LpfB is a chaperone protein from Enterobacteriaceae, and the chain we are working with may be just one domain of it.

The target sequence is: MLKMKIKNVLQIAVRTRLKLFYRPKGLPGSNLEAMKQLRFQCQNNQIVVNNDSAYNLTFNQFSINGQKIERAGMVLAKGKLNINLPAGTGNAHEVKYSIINDFGVAGEMLTKPIN

Our starting design is a 65-residue minibinder: MKELKYNPGQEVLFEDVELVSEDKEFYIYQFPDGSKIKVKKKNSIKLKGGMYPIQKSDFILIIIQ

Co-folded model of the target and the binder:
Amino acid sequence: MLKMKIKNVLQIAVRTRLKLFYRPKGLPGSNLEAMKQLRFQCQNNQIVVNNDSAYNLTFNQFSINGQKIERAGMVLAKGKLNINLPAGTGNAHEVKYSIINDFGVAGEMLTKPIN
Amino acid sequence: MKELKYNPGQEVLFEDVELVSEDKEFYIYQFPDGSKIKVKKKNSIKLKGGMYPIQKSDFILIIIQ
Repeated sequence: MLKMKIKNVLQIAVRTRLKLFYRPKGLPGSNLEAMKQLRFQCQNNQIVVNNDSAYNLTFNQFSINGQKIERAGMVLAKGKLNINLPAGTGNAHEVKYSIINDFGVAGEMLTKPIN
Repeated sequence: MKELKYNPGQEVLFEDVELVSEDKEFYIYQFPDGSKIKVKKKNSIKLKGGMYPIQKSDFILIIIQ
């Protein structure tokens, strides 16, 4: 019988860090409406994502002029998020994105202009 | 059990939370300051590939110390 205790103990010691969203009762609108309200501006070679809704929004897919951005992250309720333009991106004109919904699944792809 | 009456008018993110135990109905999470919360399993979702726990339609967050 092979003794593998040291390896297994090392693997068990790895713990994951989580993010937890608290959603108070009675927020205006819905998560579905909030994902459609994102606005995008280009400033200082970055895309500024503006979220005026009461909901945190987590990106699934995100692209600028068709160039995909991996791990665009999340934009918090009433907050904004800056995303660096990839090298070689010309005049950034549009964002295509999808948001992870309340069931953990990406919603429809949405298209917004960059202003 | 005390009902939490905190309403900031928006969703709130708590970071660096750990799942430290669970029983048949609840997950027990720990915040960085050592405090804990008990969340019903049926009101929570754990996302594969990244942890974006979301929950609860009508819920009250319970902080367990």

The site centers on a target strand running from R17 to P24, where hydrophobic side chains mix with basic ones. Nearby are target loops carrying A54 to N56, L76 and A77, and I100 to V105. The binder's first strand pairs with the target strand through backbone hydrogen bonds.

Every structure and outcome here is a model prediction, so experiments might tell a different story. We compare each mutant with the template, meaning the best design so far, which at first is the starting design.

## Positions 11 and 54, isoleucine and histidine

Changing E to I at position 11 and I to H at position 54 is predicted to be highly unfavorable for binding. The mutant has no reliable placement on the target. In the template, the binder's loop residue E11 forms a salt bridge with target R23, rests against Y55, and hydrogen-bonds to the backbone of A54 and N56. Binder I54, in the fifth strand, touches target D102. Isoleucine cannot supply E11's charge, a plausible cause, but we cannot separate the substitutions.

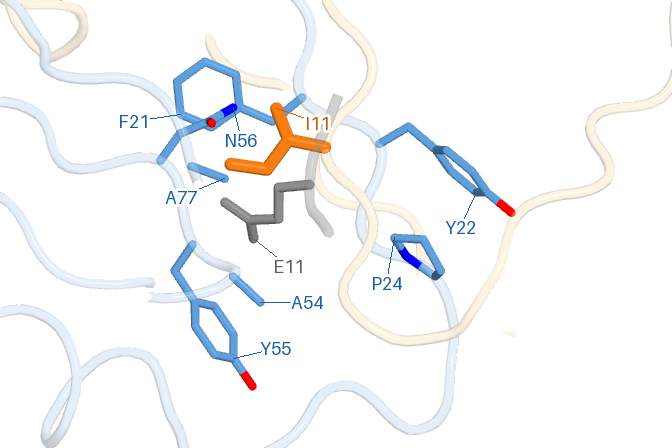
E to I at position 11, laid onto the earlier pose near target Y55 and N56, with the old side chain gray, the new one orange and target residues blue. The close-ups each come from a single predicted structure, whose polar contacts are dashed; the description keeps to bonds found in a majority of the models.

## Position 17

The computed binding call for V to W at position 17 is a loss. Binder V17, in the first strand, lies against target L18 and pairs with its backbone. Tryptophan makes no lasting contact, the binder shifts, and the neighboring D16 loses its backbone bond too. New backbone bonds from binder D58 and I60 do not make up the difference. The large ring probably fits poorly where valine sat.

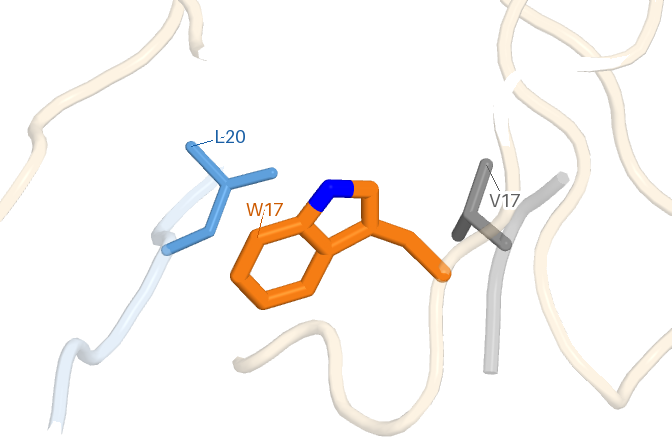
V to W at position 17 near target L20, with the old binder laid onto the new pose.

## Positions 11 and 54, lysine and valine

In the model, E to K at position 11 with I to V at position 54 greatly destabilizes the complex. No trustworthy pose emerges. Valine only shortens the side chain touching target D102, whereas lysine reverses the charge facing target R23. Repulsion is a reasonable guess, although this pair cannot establish it.

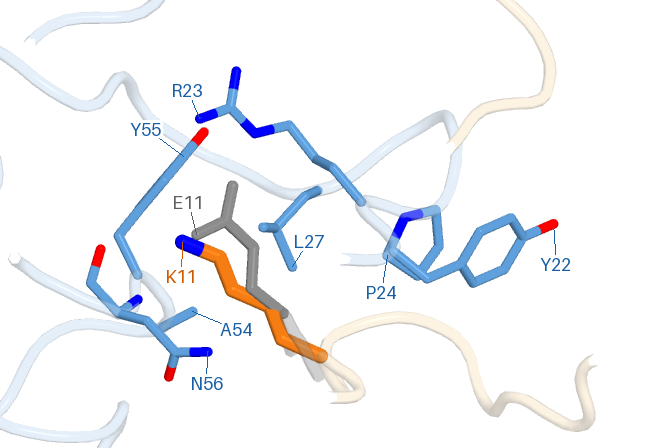
E to K at position 11, with target R23, Y55 and N56.

## Position 11

With E to D at position 11, predicted binding is essentially unchanged. Aspartate preserves the salt bridge to target R23 and the bonds to A54 and N56, while binder I60, I62 and I63 pick up packing along the target strand. The acidic group seems to matter more than its reach. We keep the template.

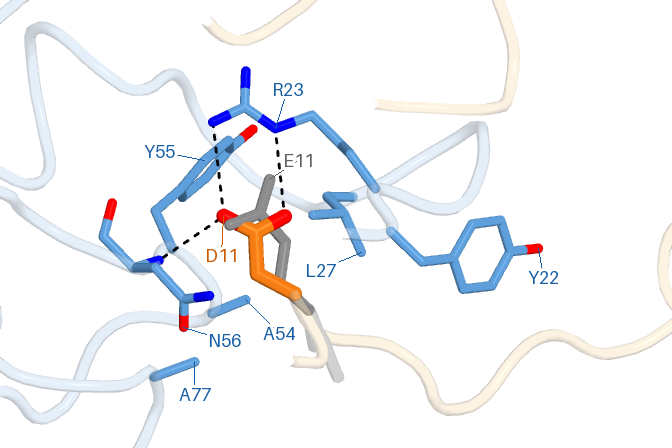
E to D at position 11, with target R23, A54, Y55 and N56.

## Position 19

The mutant with L to F at position 19 looks, computationally, like neither a better nor a worse binder than the template. Both side chains, in the first strand, only graze target L18, so the ring has little to work with. Binder V17 adds packing against target L20, to no evident benefit.

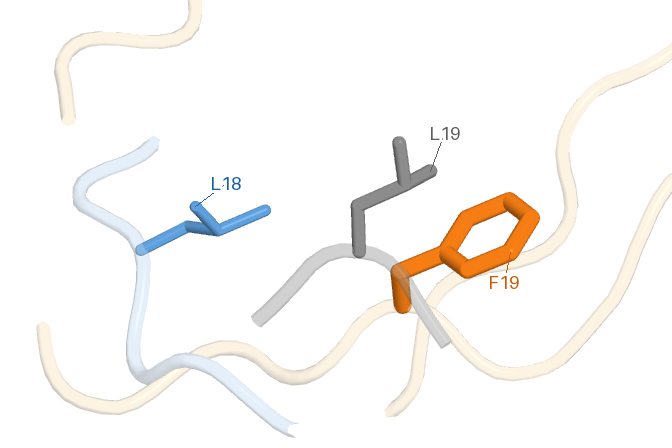
L to F at position 19, beside target L18.

## Positions 11 and 16

Combining E to W at position 11 with D to Q at position 16 is expected to be very unfavorable for binding. The model cannot place this mutant with confidence. Binder D16 meets target L18 through its backbone, which glutamine could in principle do as well. Tryptophan, bulky and uncharged beside target R23, is the likelier culprit.

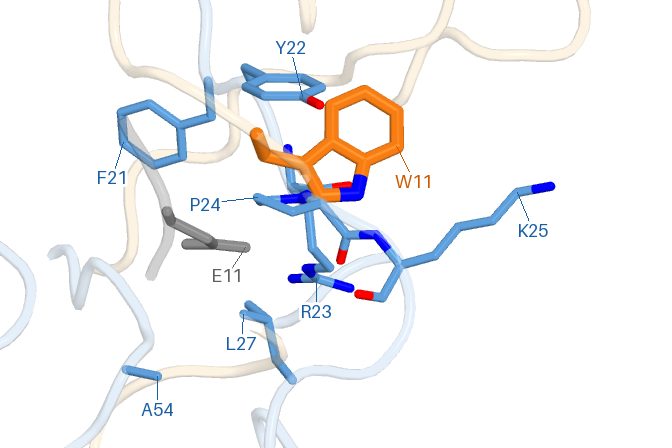
E to W at position 11, laid onto the earlier pose near target Y22, R23 and A54.

## Positions 14 and 45

For F to M at position 14 with I to V at position 45, the modelled binding call is a loss. In the binder's first strand, methionine retains phenylalanine's backbone pairing and packing with target L20, and also reaches Y22. In the fourth strand, I45 rested on target F103, which valine only brushes. Losing a rigid ring or shortening that side chain could each loosen the hydrophobic fit.

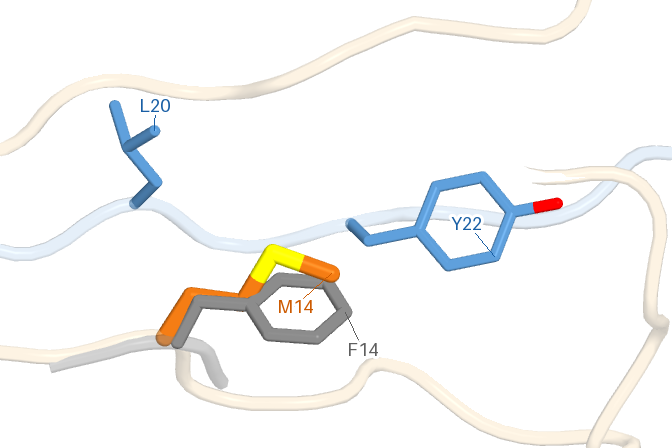
F to M at position 14, with target L20 and Y22.

## Positions 14 and 15

F to M at position 14 together with E to K at position 15 is predicted to destabilize the complex. Methionine still holds target L20 and now touches F21. Binder E15 lay lightly against target L18 and K19, and lysine loses that contact, perhaps repelled by K19. The pose shifts, and although binder F31 and D58 gain contacts, D16 and V17 come unpaired from target L18. Either substitution could be responsible.

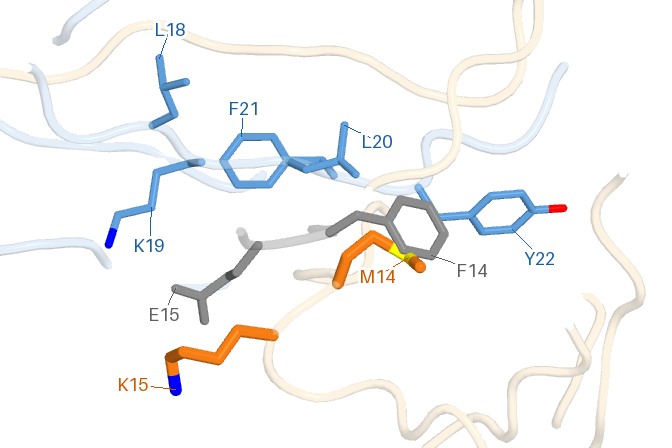
F to M at position 14 and E to K at position 15, with target L18, K19, L20 and F21.

## Positions 7 and 17

With N to D at position 7 and V to L at position 17, computed binding is severely impaired. There is no dependable pose to inspect. Binder N7, in a loop, sits on target P24 and hydrogen-bonds to the backbone of K25, and aspartate lacks its side-chain donor. Leucine is larger than valine and less inclined to form a strand, which may disturb pairing with target L18. Both explanations remain open.

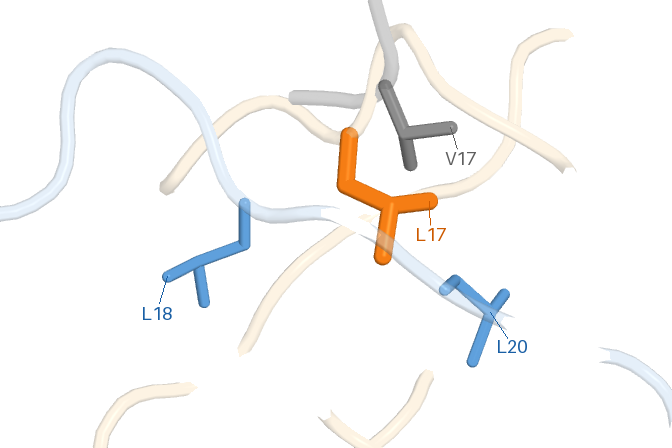
V to L at position 17, with target L18 and L20.

## Positions 54 and 59

The mutant with I to V at position 54 and F to S at position 59 is predicted to bind about as well as the template. Valine still touches target D102. In the sixth strand, serine gives up phenylalanine's packing on target Y22 but makes a backbone bond with R23, possibly an even trade. Since valine is tolerated here, the earlier collapse of the lysine and valine pair points more firmly to position 11.

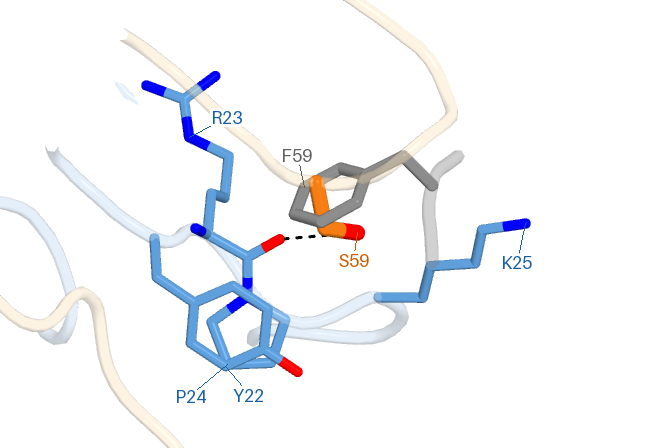
F to S at position 59, with target Y22 and R23.

## Position 15

E to D at position 15 is neutral for binding in the model. Where glutamate barely reached target L18 and K19, aspartate forms a salt bridge with K19, and the pose moves. An exposed ion pair competes with water, which may be why it brings no net benefit. The starting design remains our template.

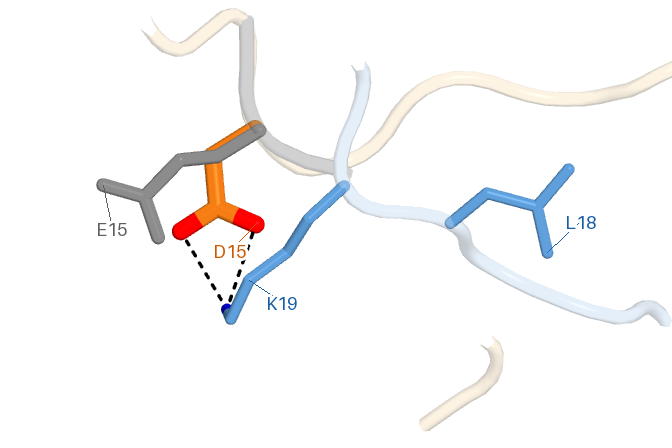
E to D at position 15, with target L18 and K19.

## Positions 53 and 56

The predicted binding call for P to V at position 53 with K to D at position 56 is a gain. Neither original residue has a stable contact. Now binder V53 skims target D102, and D56, in a loop, makes a backbone hydrogen bond to target K25. The pose shifts, adding a backbone bond from binder D58 to K25, and packing of binder V17 and L47 on target L20 and F103, respectively.

Valine may regularize the fifth strand by restoring the backbone NH that proline lacks, while aspartate may suit the basic surroundings. We cannot divide the credit, and both go into the new template.

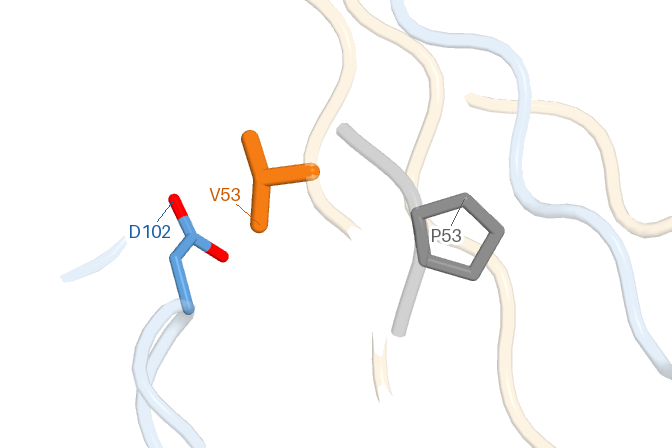
P to V at position 53 near target D102, with the old binder laid onto the new pose.

## Position 3

E to K at position 3 is computed to stabilize the complex. Neither side chain, in the binder's opening loop, keeps a steady hold on the target, so the contacts do not explain this result. The lysine joins the template.

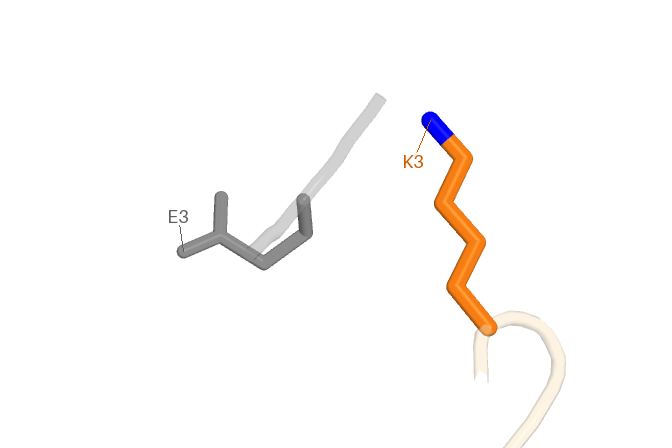
E to K at position 3, with the old binder laid onto the new pose and no target residue close enough to draw.

## Positions 31 and 60

With F to H at position 31 and I to F at position 60, expected binding is greatly impaired. Binder F31, in the second strand, covers target L20. Binder I60, in the sixth, now pairs with target R23 and packs against R23 and K25. Neither replacement maintains contact, and binder M51, D58 and L61 lose interactions as well. Histidine may be too polar for the hydrophobic patch, or phenylalanine too bulky for the strand pairing.

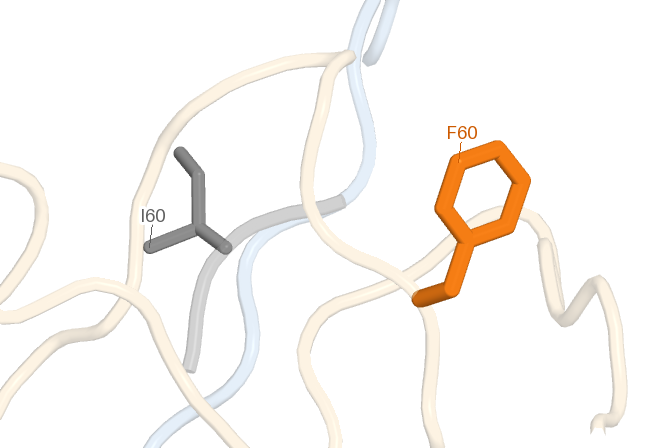
I to F at position 60, with the old binder laid onto the new pose and no target residue near enough to show.

## Positions 11 and 59

The mutant with E to R at position 11 and F to Y at position 59 is modelled as a far worse binder than the template. It finds no convincing pose. Tyrosine merely adds a hydroxyl to the ring lying on target Y22, but arginine puts a positive charge opposite target R23. Every mutant so far that removes the acid at 11 has lost its pose, though always alongside another substitution.

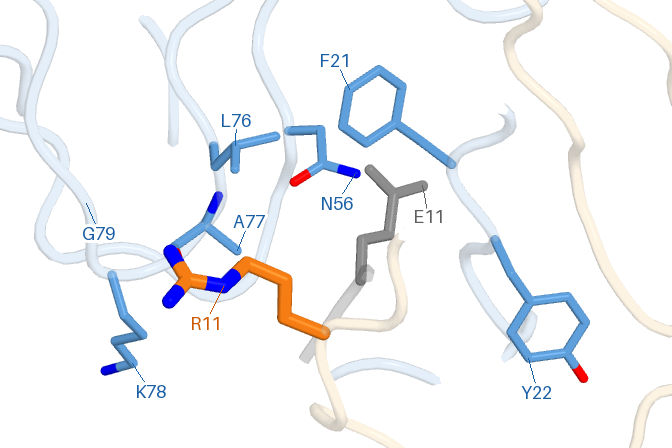
E to R at position 11, with target Y22, N56, A77 and K78.

## Positions 15 and 59

E to K at position 15 with F to Y at position 59 is predicted to be unfavorable for binding. Tyrosine stays on target Y22, while lysine skims L18 and loses glutamate's slight contact with K19. Binder Q65 gains a contact with target T16. Like charges near K19 would fit both the earlier lysine result and the tolerance of aspartate, but lysine is never tested alone here.

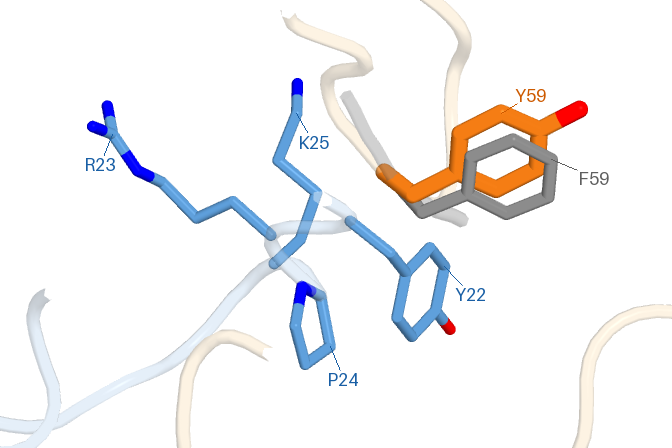
F to Y at position 59, with target Y22, R23 and P24.

## Positions 47 and 55

For L to N at position 47 with Q to K at position 55, the computed binding call is a gain. In the fourth strand, asparagine keeps leucine's contact with target F103 and adds a hydrogen bond to the backbone of D102. Binder K48 now pairs with the F103 backbone and packs on G104, although binder D56 lets go of target K25. Position 55 has no steady contact before or after. A polar side chain able to engage the loop's backbone is the likely explanation, but it is not isolated, and we carry both substitutions forward.

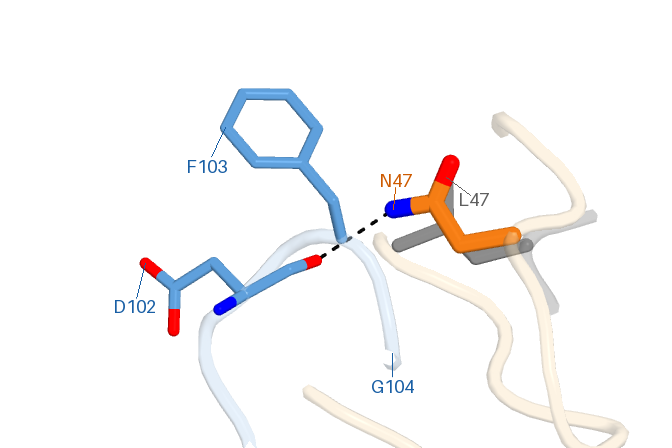
L to N at position 47, with target D102, F103 and G104.

## Positions 8 and 51

In the model, P to V at position 8 with M to D at position 51 destabilizes the complex. Binder P8 lightly touches target Y22 and P24, and M51, in the fifth strand, lies on D102 and G104. Both replacements lose contact. Binder N7 releases target P24 and K25, and binder K48 slips off G104, while binder E15 gains packing on K19. Proline may have held its loop in shape, and aspartate may be repelled by D102. The template stands.

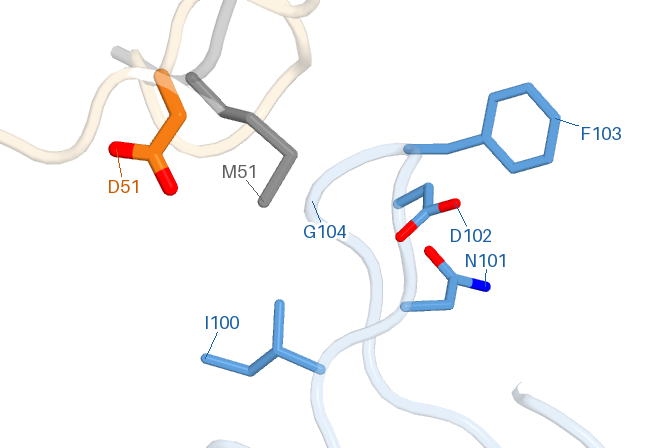
M to D at position 51, with target D102, F103 and G104.

## What the target wants

The best design carries E to K at position 3, L to N at position 47, P to V at position 53, Q to K at position 55 and K to D at position 56. It is predicted to bind far better than the start, with a confidently modelled interface.

Its sequence is: MKKLKYNPGQEVLFEDVELVSEDKEFYIYQFPDGSKIKVKKKNSIKNKGGMYVIKDSDFILIIIQ

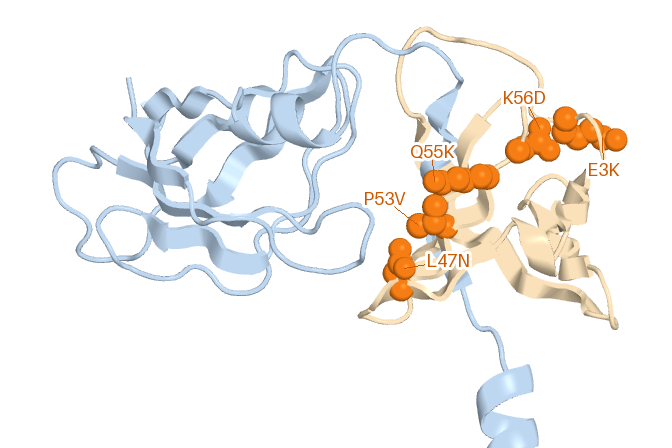
The final complex, with the target pale blue, the binder pale orange and side chains that differ from the start as orange spheres.

The predictions favor a binder that pairs with the target strand from both sides, using V12, F14, D16 and V17 in its first strand and I60, I62 and I64 in its sixth. They favor hydrophobic cover for target L18, L20 and Y22, notably from binder F14, F31 and a compact V17. An acid at position 11 faces target R23, binder N7 holds the K25 backbone, and binder N47, K48 and M51 engage the loop around target F103.

The same predictions argue against removing the acid at 11 or enlarging position 17. More tentatively, since these come only from paired substitutions, they discourage methionine at 14, lysine at 15, histidine at 31, an acid at 51 and a ring at 60.